# Fitting a nanobody to a glyoxalase family protein

How do you grip a greasy patch with charges along its edge? On this glyoxalase family protein from Limimaricola, phenylalanines, prolines and a leucine lie beside aspartates and other polar groups. A binder has to cover the nonpolar surface while leaving those polar neighbours with partners or access to water.

The target sequence: MPVPIFRIFDEALARSFYIDFLGFRVKWEHRFAPGRPLYAEIARGGAVLHLTGHNGDASPGAAAYLPVEGLSAFRDALHAKRNPNARPDIETRPWGDEMIVIDPFSNRLRFCEER

The starting binder, a 122-residue nanobody: QVQLVESGGGSVQAGGSLRLSCAASGSISSLNMMGWYRQAPGKQRELVAAIINGGFILYADFVKGRFTISRDNAKNTVYLQMNSLKPEDTAVYYCKAYKIDLGGPGGLYEYWGQGTQVTVSS

Predicted starting complex, target first:
């Protein structure tokens, strides 16, 4: 299974967005030396991503199509976190219901519950 | 080119409040983020709060509802309202902004203010 690699520019913002807001968990982290950029694997449900602070590993503005189950419950959980301007919504597509969330670095996560 | 100017720092007793301002000028129409970081003596700079393009707001865990970030788009200014201040909030507070250029080669353009001192006495 392919694992998307997303470019990040600020580890604290990435943590706040992916871990604290979206509910991903850190599976592992790596640095080649103290002070060097982070490389991490994060997961939520069946979705697995890599986050990289290394220049050249990935360009910003990437997208990932992430099949999920329970999309309405996921949206409701995000809405319950009381972020007044972070209320992503579900849209109907020919292939299923989709919720698009944009991270602080312009990467797009396309969570889709297929029919 | 983006310039950031912080104001509103100062000294206050524990339990008090301060409001920080960060005014942005220059090529600001495409900023992806504006936010606040802080650095206490001997510690690493840490996120306090941020507003991401589209209005999404992020807070560090230690904020615990005591601070509120907001933006006045007409003035291109981001505010940090700090209530219930504690001595451990003593730090230099820095405004940060960045834009991500997705055209051409792509990249990050990062901007920092000079910082404003906040001192909370017991």
């Amino acid at each position: 299974m392919p694992v998307p690699i997303f470019r990040i520019f600020d580890e604290a913002l990435a943590r706040s967005f992916y871990i604290d807001f979206l509910g991903f968990r850190v599976k592992w982290e790596h640095r080649f030396a103290p002070g060097r950029p982070l490389y991490a694997e994060i997961a939520r449900g069946g979705a697995v991503l890599h986050l990289t602070g290394h220049n050249g590993d990935a360009s910003p503005g990437a997208a990932a199509y992430l099949p999920v189950e329970g999309l309405s419950a996921f949206r409701d959980a995000l809405h319950a976190k009381r972020n007044p301007n972070a209320r992503p919504d579900i849209e109907t597509r020919p292939w299923g219901d989709e919720m698009i969330v944009i991270d602080p670095f312009s990467n797009r996560l396309r969570f889709c519950e297929e029919r | 080119q983006v310039q950031l100017v912080e104001s509103g720092g100062g000294s206050v007793q524990a339990g008090g409040s301060l409001r920080l301002s960060c005014a942005a000028s220059g090529s600001i129409s495409s900023l992806n983020m504006m936010g606040w970081y802080r650095q206490a003596p001997g510690k690493q700079r840490e996120l306090v709060a941020a507003i991401i393009n589209g209005g999404f707001i992020l807070y560090a865990d230690f904020v615990k509802g005591r601070f509120t970030i907001s933006r006045d788009n007409a003035k291109n200014t981001v505010y940090l309202q700090m209530n219930s201040l504690k001595p451990e909030d003593t730090a230099v507070y820095y405004c940060k902004a960045y834009k991500i250029d997705l055209g051409g080669p792509g990249g990050l353009y990062e901007y920092w203010g000079q910082g404003t001192q906040v001192t909370v006495s017991s």

Residues are numbered sequentially along each chain, not by an antibody scheme. A script chooses the swaps, all in the nanobody, and each trial is compared with the parent, the best design so far. The structures and binding effects may be plausible, but all are computed and none is measured.

## Trial 1: I52L + F56Y + I57S + G107V

In CDR2, I52 touches the target's L13 and P104, F56 meets F17, F21, N83 and A86, and I57's backbone hydrogen-bonds to N83. In CDR3, G107 grazes the target's P60.

Predicted binding stays about level. L52 keeps P104, Y56 lies against the target's F17, A86 and V101, and V107 finds no lasting partner. S57 retains the backbone bond, which needs no particular side chain.

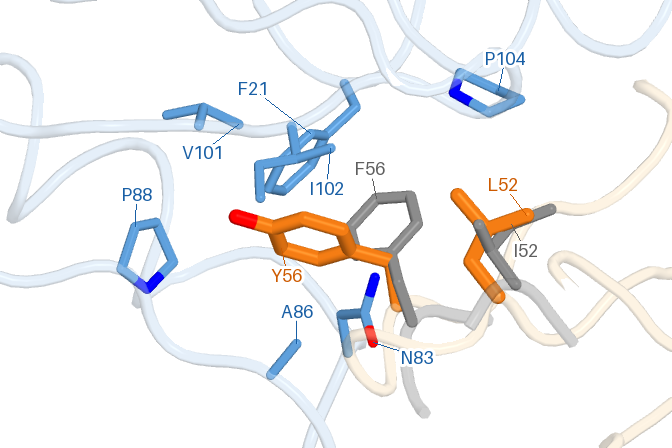
F56Y and I52L near the target's F21, A86 and P104, with old side chains gray, new ones orange and target residues blue. These views use one predicted model apiece and draw its polar contacts as dashes; the discussion ignores those that don't recur across predictions.

## Trial 2: I100V

I100, in CDR3, rests against the target's F9, P60 and F105. Trimming it to valine leaves predicted binding essentially unchanged. V100 loses F9 but holds the other two, so the extra carbon seems dispensable.

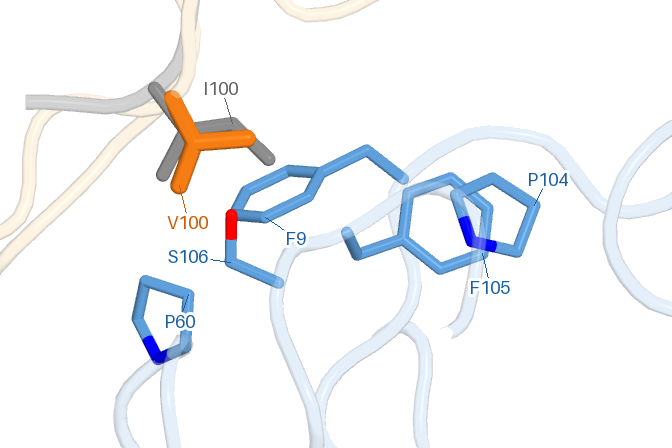
I100V with the target's F9, P60 and F105.

## Trial 3: K96T

K96, at the base of CDR3, forms a salt bridge with the target's D10. The swap is predicted to weaken binding. T96 makes no stable contact, probably because it has neither the reach nor the positive charge to pair with the carboxylate.

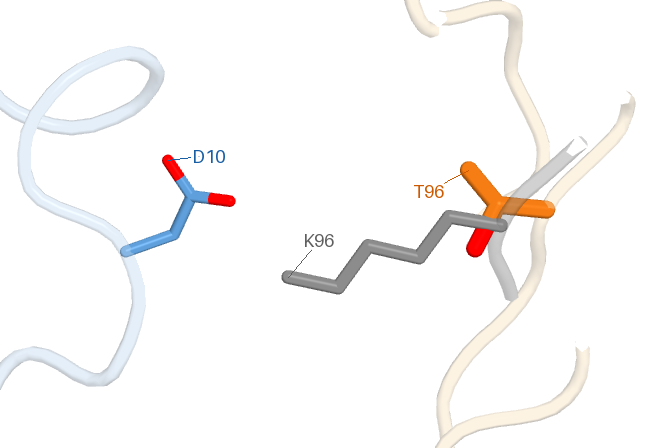
K96T and the target's D10.

## Trial 4: I52V

This time I52 changes alone, from its place against the target's L13 and P104. The prediction hardly moves. V52 lets go of L13 and keeps P104, suggesting that a smaller nonpolar group is enough here.

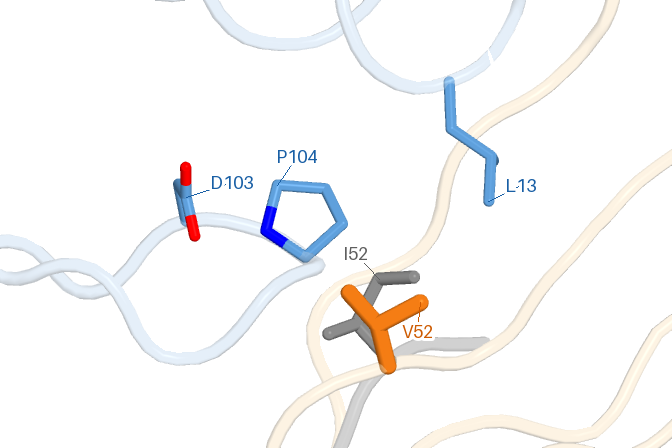
I52V beside the target's L13, D103 and P104.

## Trial 5: G55N + I57N + Y98F + I100G

The backbones of G55 and I57 hydrogen-bond to the target's N85 and N83. Y98, in CDR3, touches the target's L13 and bonds to P104's backbone, while I100 covers F9, P60 and F105.

Together, the swaps are predicted to weaken binding sharply. Both CDR2 hydrogen bonds disappear and G100 loses its hold, although F98 meets the target's F9, D10, L13 and F105. Stripping position 100 of its side chain could be costly, but no single swap can be blamed.

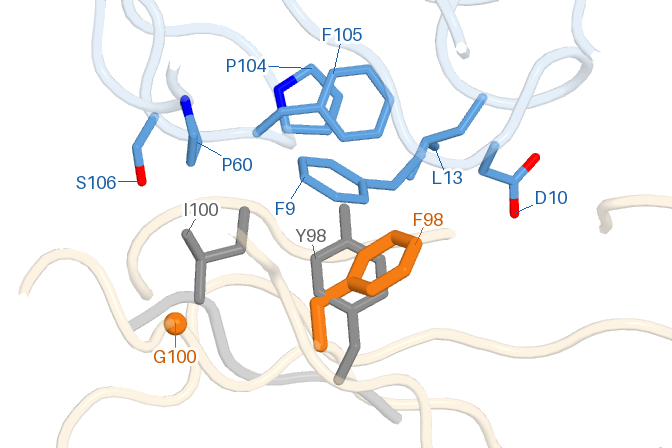
Y98F and I100G among the target's F9, L13, P60 and F105.

## Trial 6: F56I

F56 sets its ring among the target's F17, F21, N83 and A86. Isoleucine here is predicted to strengthen binding, and this design becomes the parent.

I56 keeps only F21 and A86. Elsewhere, the binder's Y59 gains a backbone hydrogen bond to the target's S16, and the binder's L102 reaches G61. A smaller aliphatic group may let the loop settle more comfortably than a ring does.

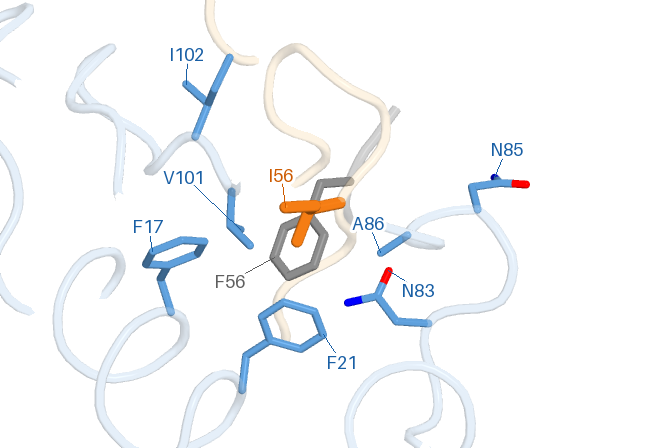
F56I with the target's F17, F21, N83 and A86.

## Trial 7: M33L + I52S + L58M + L108N

M33, in CDR1, touches the target's L13, and I52 now meets F17 and P104. L58, in CDR2, lies along the target's L13, S16 and F17, while L108, in CDR3, touches F9.

Predicted binding is far weaker, and the complex cannot be placed reliably enough to read new contacts. Putting polar groups at two nonpolar contact points is a plausible cause, though untested separately.

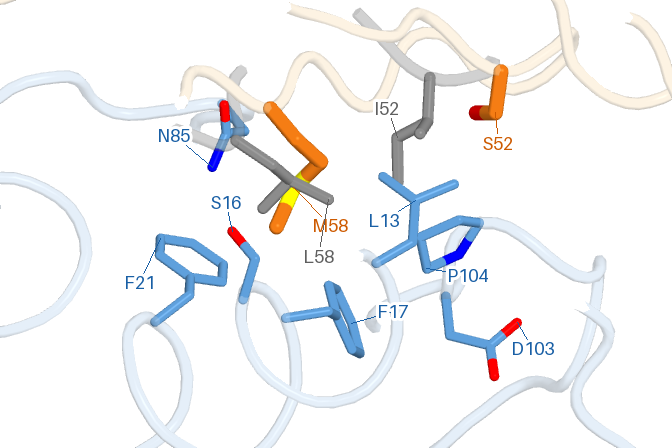
L58M and I52S with the target's L13, S16, F17 and P104.

## Trial 8: I56L

The parent's I56 sits against the target's F21 and A86. Its isomer leucine is predicted to bind about as well. L56 adds contact with the target's F17 to no evident benefit, so either branching pattern appears to fit.

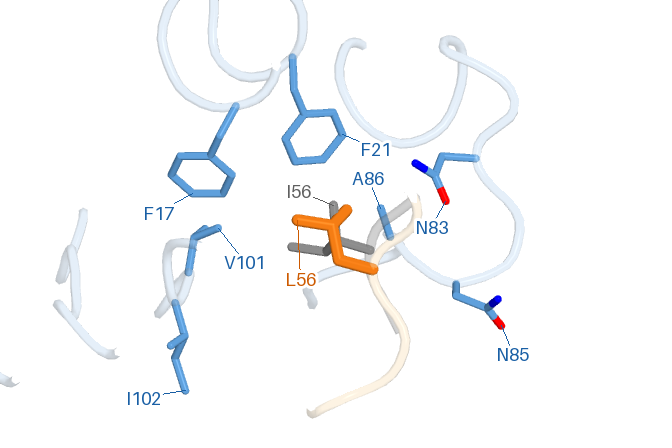
I56L near the target's F17, F21 and A86.

## Trial 9: G106M

G106, in CDR3, only brushes the target's F9 and P60. Methionine makes no clear difference to predicted binding. It finds no consistent partner, and a greasy side chain presumably earns little without a surface to cover.

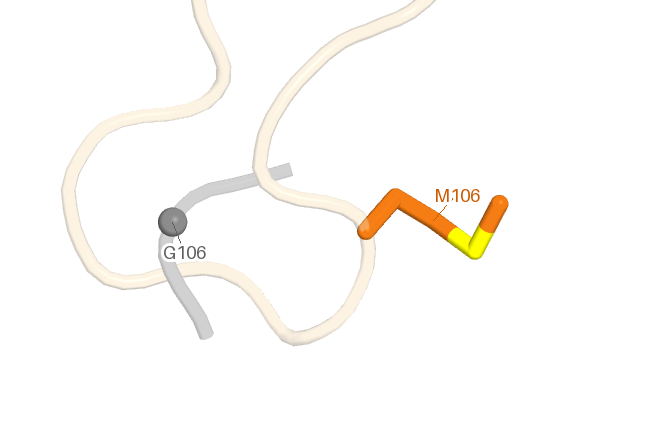
G106M, with the old binder laid onto the new pose and no target residue close enough to draw.

## Trial 10: Y98L

Y98 touches the target's L13 and hydrogen-bonds to the backbone of P104. The swap is predicted to strengthen binding and is carried forward.

L98 gives up both interactions and leans on the target's F105. The binder's L58 gains the target's F21, while Y59 loses its bond to S16. A compact nonpolar side chain may fit this spot well enough to outweigh the lost hydrogen bonds.

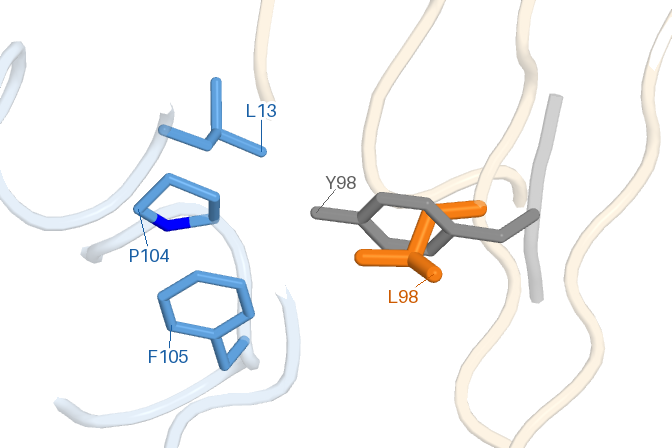
Y98L beside the target's L13, P104 and F105.

## Trial 11: I57S

I57 holds the target's N83 through its backbone. With serine, predicted binding is much the same. The bond survives, as in trial 1, which suggests that the main chain does the work at this position.

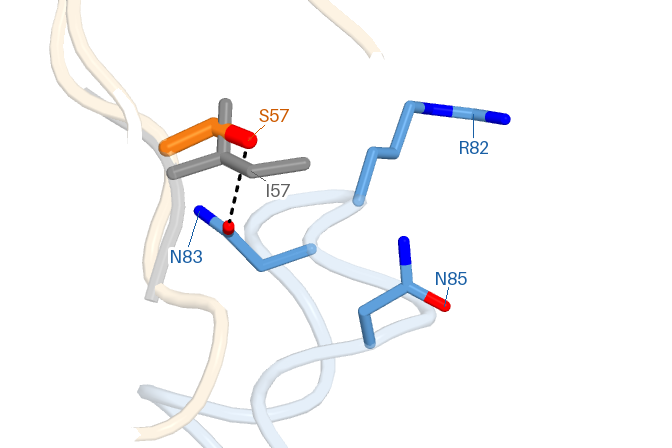
I57S with the target's R82, N83 and N85.

## Trial 12: I52M + G55I + I57V + L102E

I52 contacts the target's F17 and P104, G55 skims N83, N85 and A86, and I57 bonds to N83. L102, in CDR3, rests on the target's P60 and G61.

This combination is predicted to weaken binding greatly. M52 and V57 preserve their contacts, and I55 gains a backbone bond to the target's A86. However, E102 disengages, and the binder's I100 loses the target's F9 and F105. The new charge may unsettle CDR3, or replacing glycine may strain CDR2.

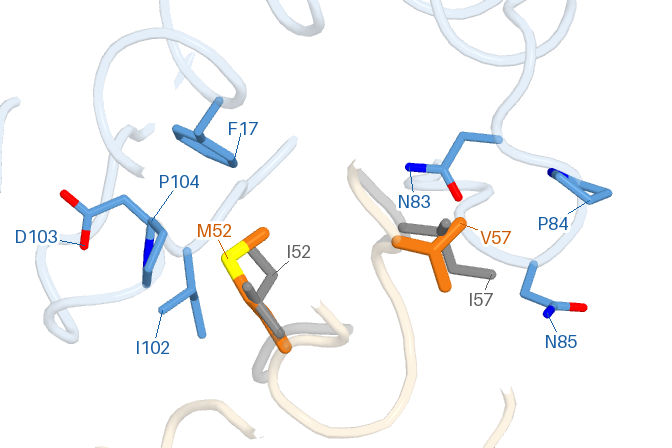
I52M and I57V near the target's F17, N83 and P104.

## Trial 13: M33A + I52L + I100V + L108A

M33 touches the target's L13, I52 meets F17 and P104, I100 covers F9, P60 and F105, and L108 lies against F9. The set is predicted to strengthen binding, and all four swaps enter the parent.

A33 only grazes L13, while the other three keep their partners, so added contacts do not explain the gain. Less bulk may ease the fit. I100V alone was neutral in an earlier parent, and the credit here belongs to the group.

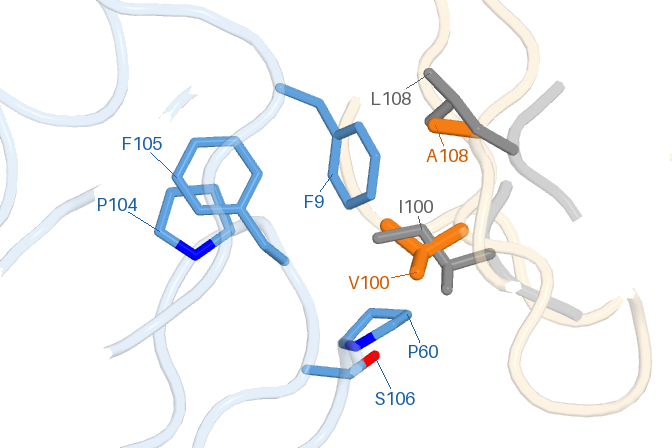
I100V and L108A with the target's F9, P60 and F105.

## Trial 14: Y59R

Y59, in CDR2, makes glancing contact with the target's S16 and R82. Arginine brings no real change in predicted binding. R59 hydrogen-bonds to R82's backbone, but the binder's L58 loses the target's F21, and the effects may cancel.

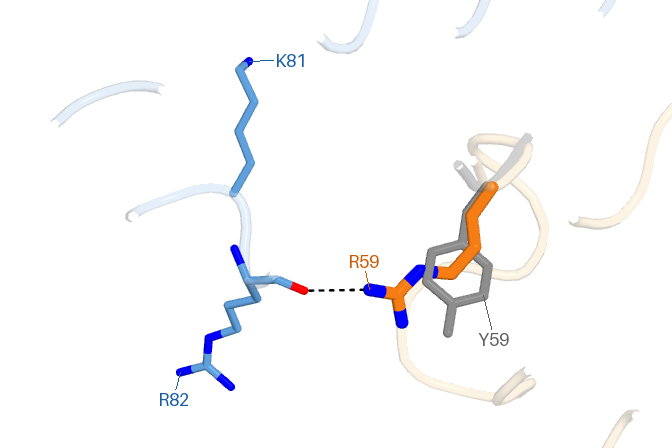
Y59R beside the target's K81 and R82.

## Trial 15: I57T

In this parent, I57 only just reaches the target's N83 and N85. Predicted binding holds steady with threonine. T57 bonds to N83 through both backbone and side chain, perhaps merely replacing bonds to water.

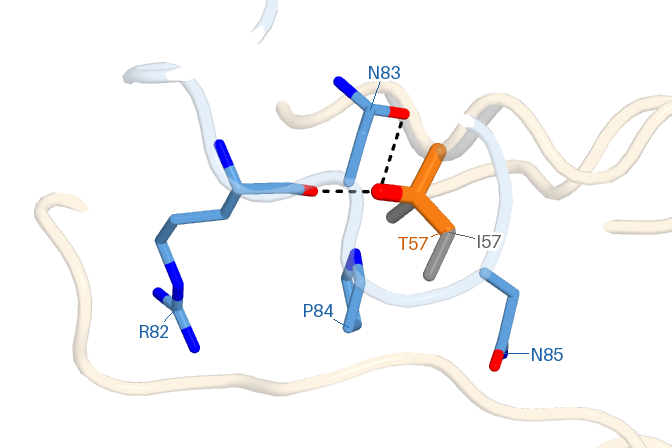
I57T with the target's N83, P84 and N85.

## Trial 16: G106D

G106 still lightly brushes the target's F9 and P60. The aspartate version is predicted to bind comparably. D106 hydrogen-bonds to the target's R7 and N55, while the binder's L102 loses the target's S106. Polar contacts at the rim may barely repay the cost of shedding water.

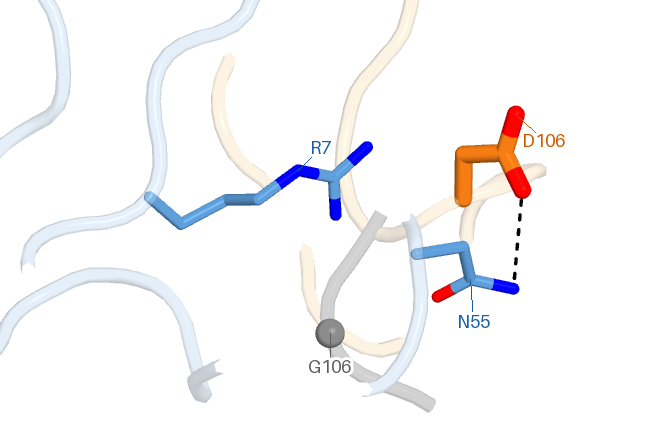
G106D near the target's R7 and N55, with the old binder laid onto the new pose.

## Trial 17: L52Y + G54Y + G55A + L58E

All four sit in CDR2. L52 touches the target's F17 and P104, G54 has no regular partner, G55 skims N83 and N85, and L58 covers S16, F17 and F21.

The swaps are predicted to weaken binding severely. Y52 hydrogen-bonds to the target's R82, and E58 forms a salt bridge with it, while Y54 and A55 engage little. Yet position 58 abandons both phenylalanines, and the binder's I56 loses the target's F21. The new polar links probably cannot replace that nonpolar cover, though the glycine swaps may also contribute.

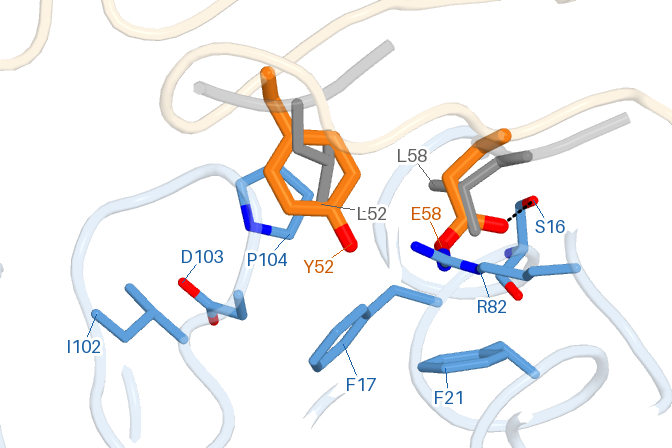
L58E and L52Y among the target's F17, F21, R82 and P104.

## Trial 18: Y59S

Y59 remains in faint contact with the target's S16 and R82. Removing its ring has little predicted effect. S59 just grazes S16, and with arginine also tolerated, this side chain seems to matter little.

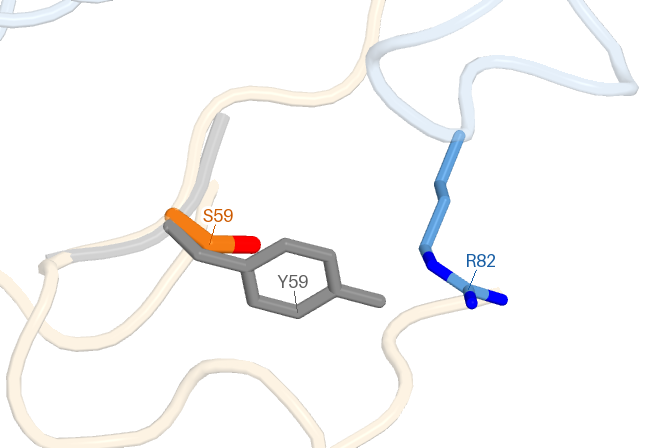
Y59S and the target's R82.

## Trial 19: L102V

L102 lies against the target's P60 and S106. Binding is predicted to stay similar with valine. V102 only skims those residues and the target's G61, so close packing here appears optional.

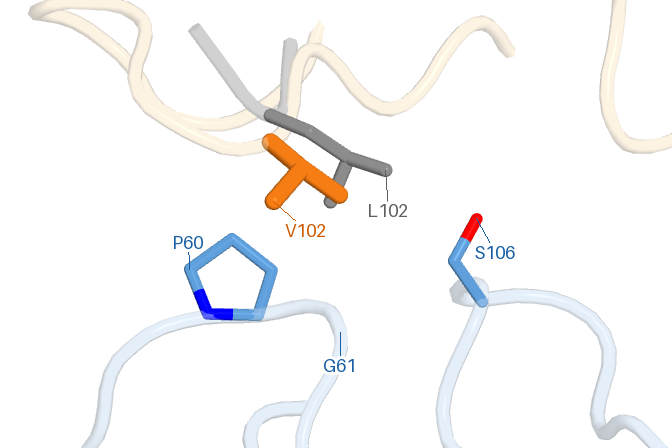
L102V near the target's P60, G61 and S106.

## What this target wants

The best design comes from trial 13. It carries M33A + I52L + F56I + Y98L + I100V + L108A and is predicted to bind far more strongly than the start, with a confidently modelled interface.

Its sequence: QVQLVESGGGSVQAGGSLRLSCAASGSISSLNAMGWYRQAPGKQRELVAAILNGGIILYADFVKGRFTISRDNAKNTVYLQMNSLKPEDTAVYYCKALKVDLGGPGGAYEYWGQGTQVTVSS

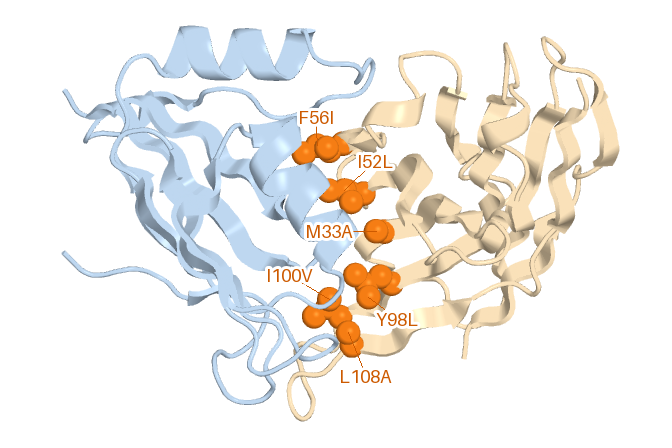
The final complex, with the target pale blue, the binder pale orange and side chains that differ from the start as orange spheres.

The predictions favor modest aliphatic side chains against the target's rings. In CDR2, L52, I56 and L58 cover the target's F17, F21 and P104. In CDR3, L98, V100 and A108 cover its F9, P60 and F105. At both 56 and 98, an aliphatic residue does better than the starting aromatic one.

They also favor keeping the positive charge of K96 opposite the target's D10. Never varied, the binder's Y37 hydrogen-bonds to that same aspartate, its N32 bonds to the target's P104 and S106, and its L47 covers A12 and L13. Binder positions 57, 59 and 106 are permissive, and extra hydrogen bonds there bring no predicted gain.

Be wary of polar or charged residues at binder positions 52, 58, 102 and 108, of glycine at 100, and of replacing G55. Each appears only in combinations predicted to bind far worse, so its individual cost remains uncertain.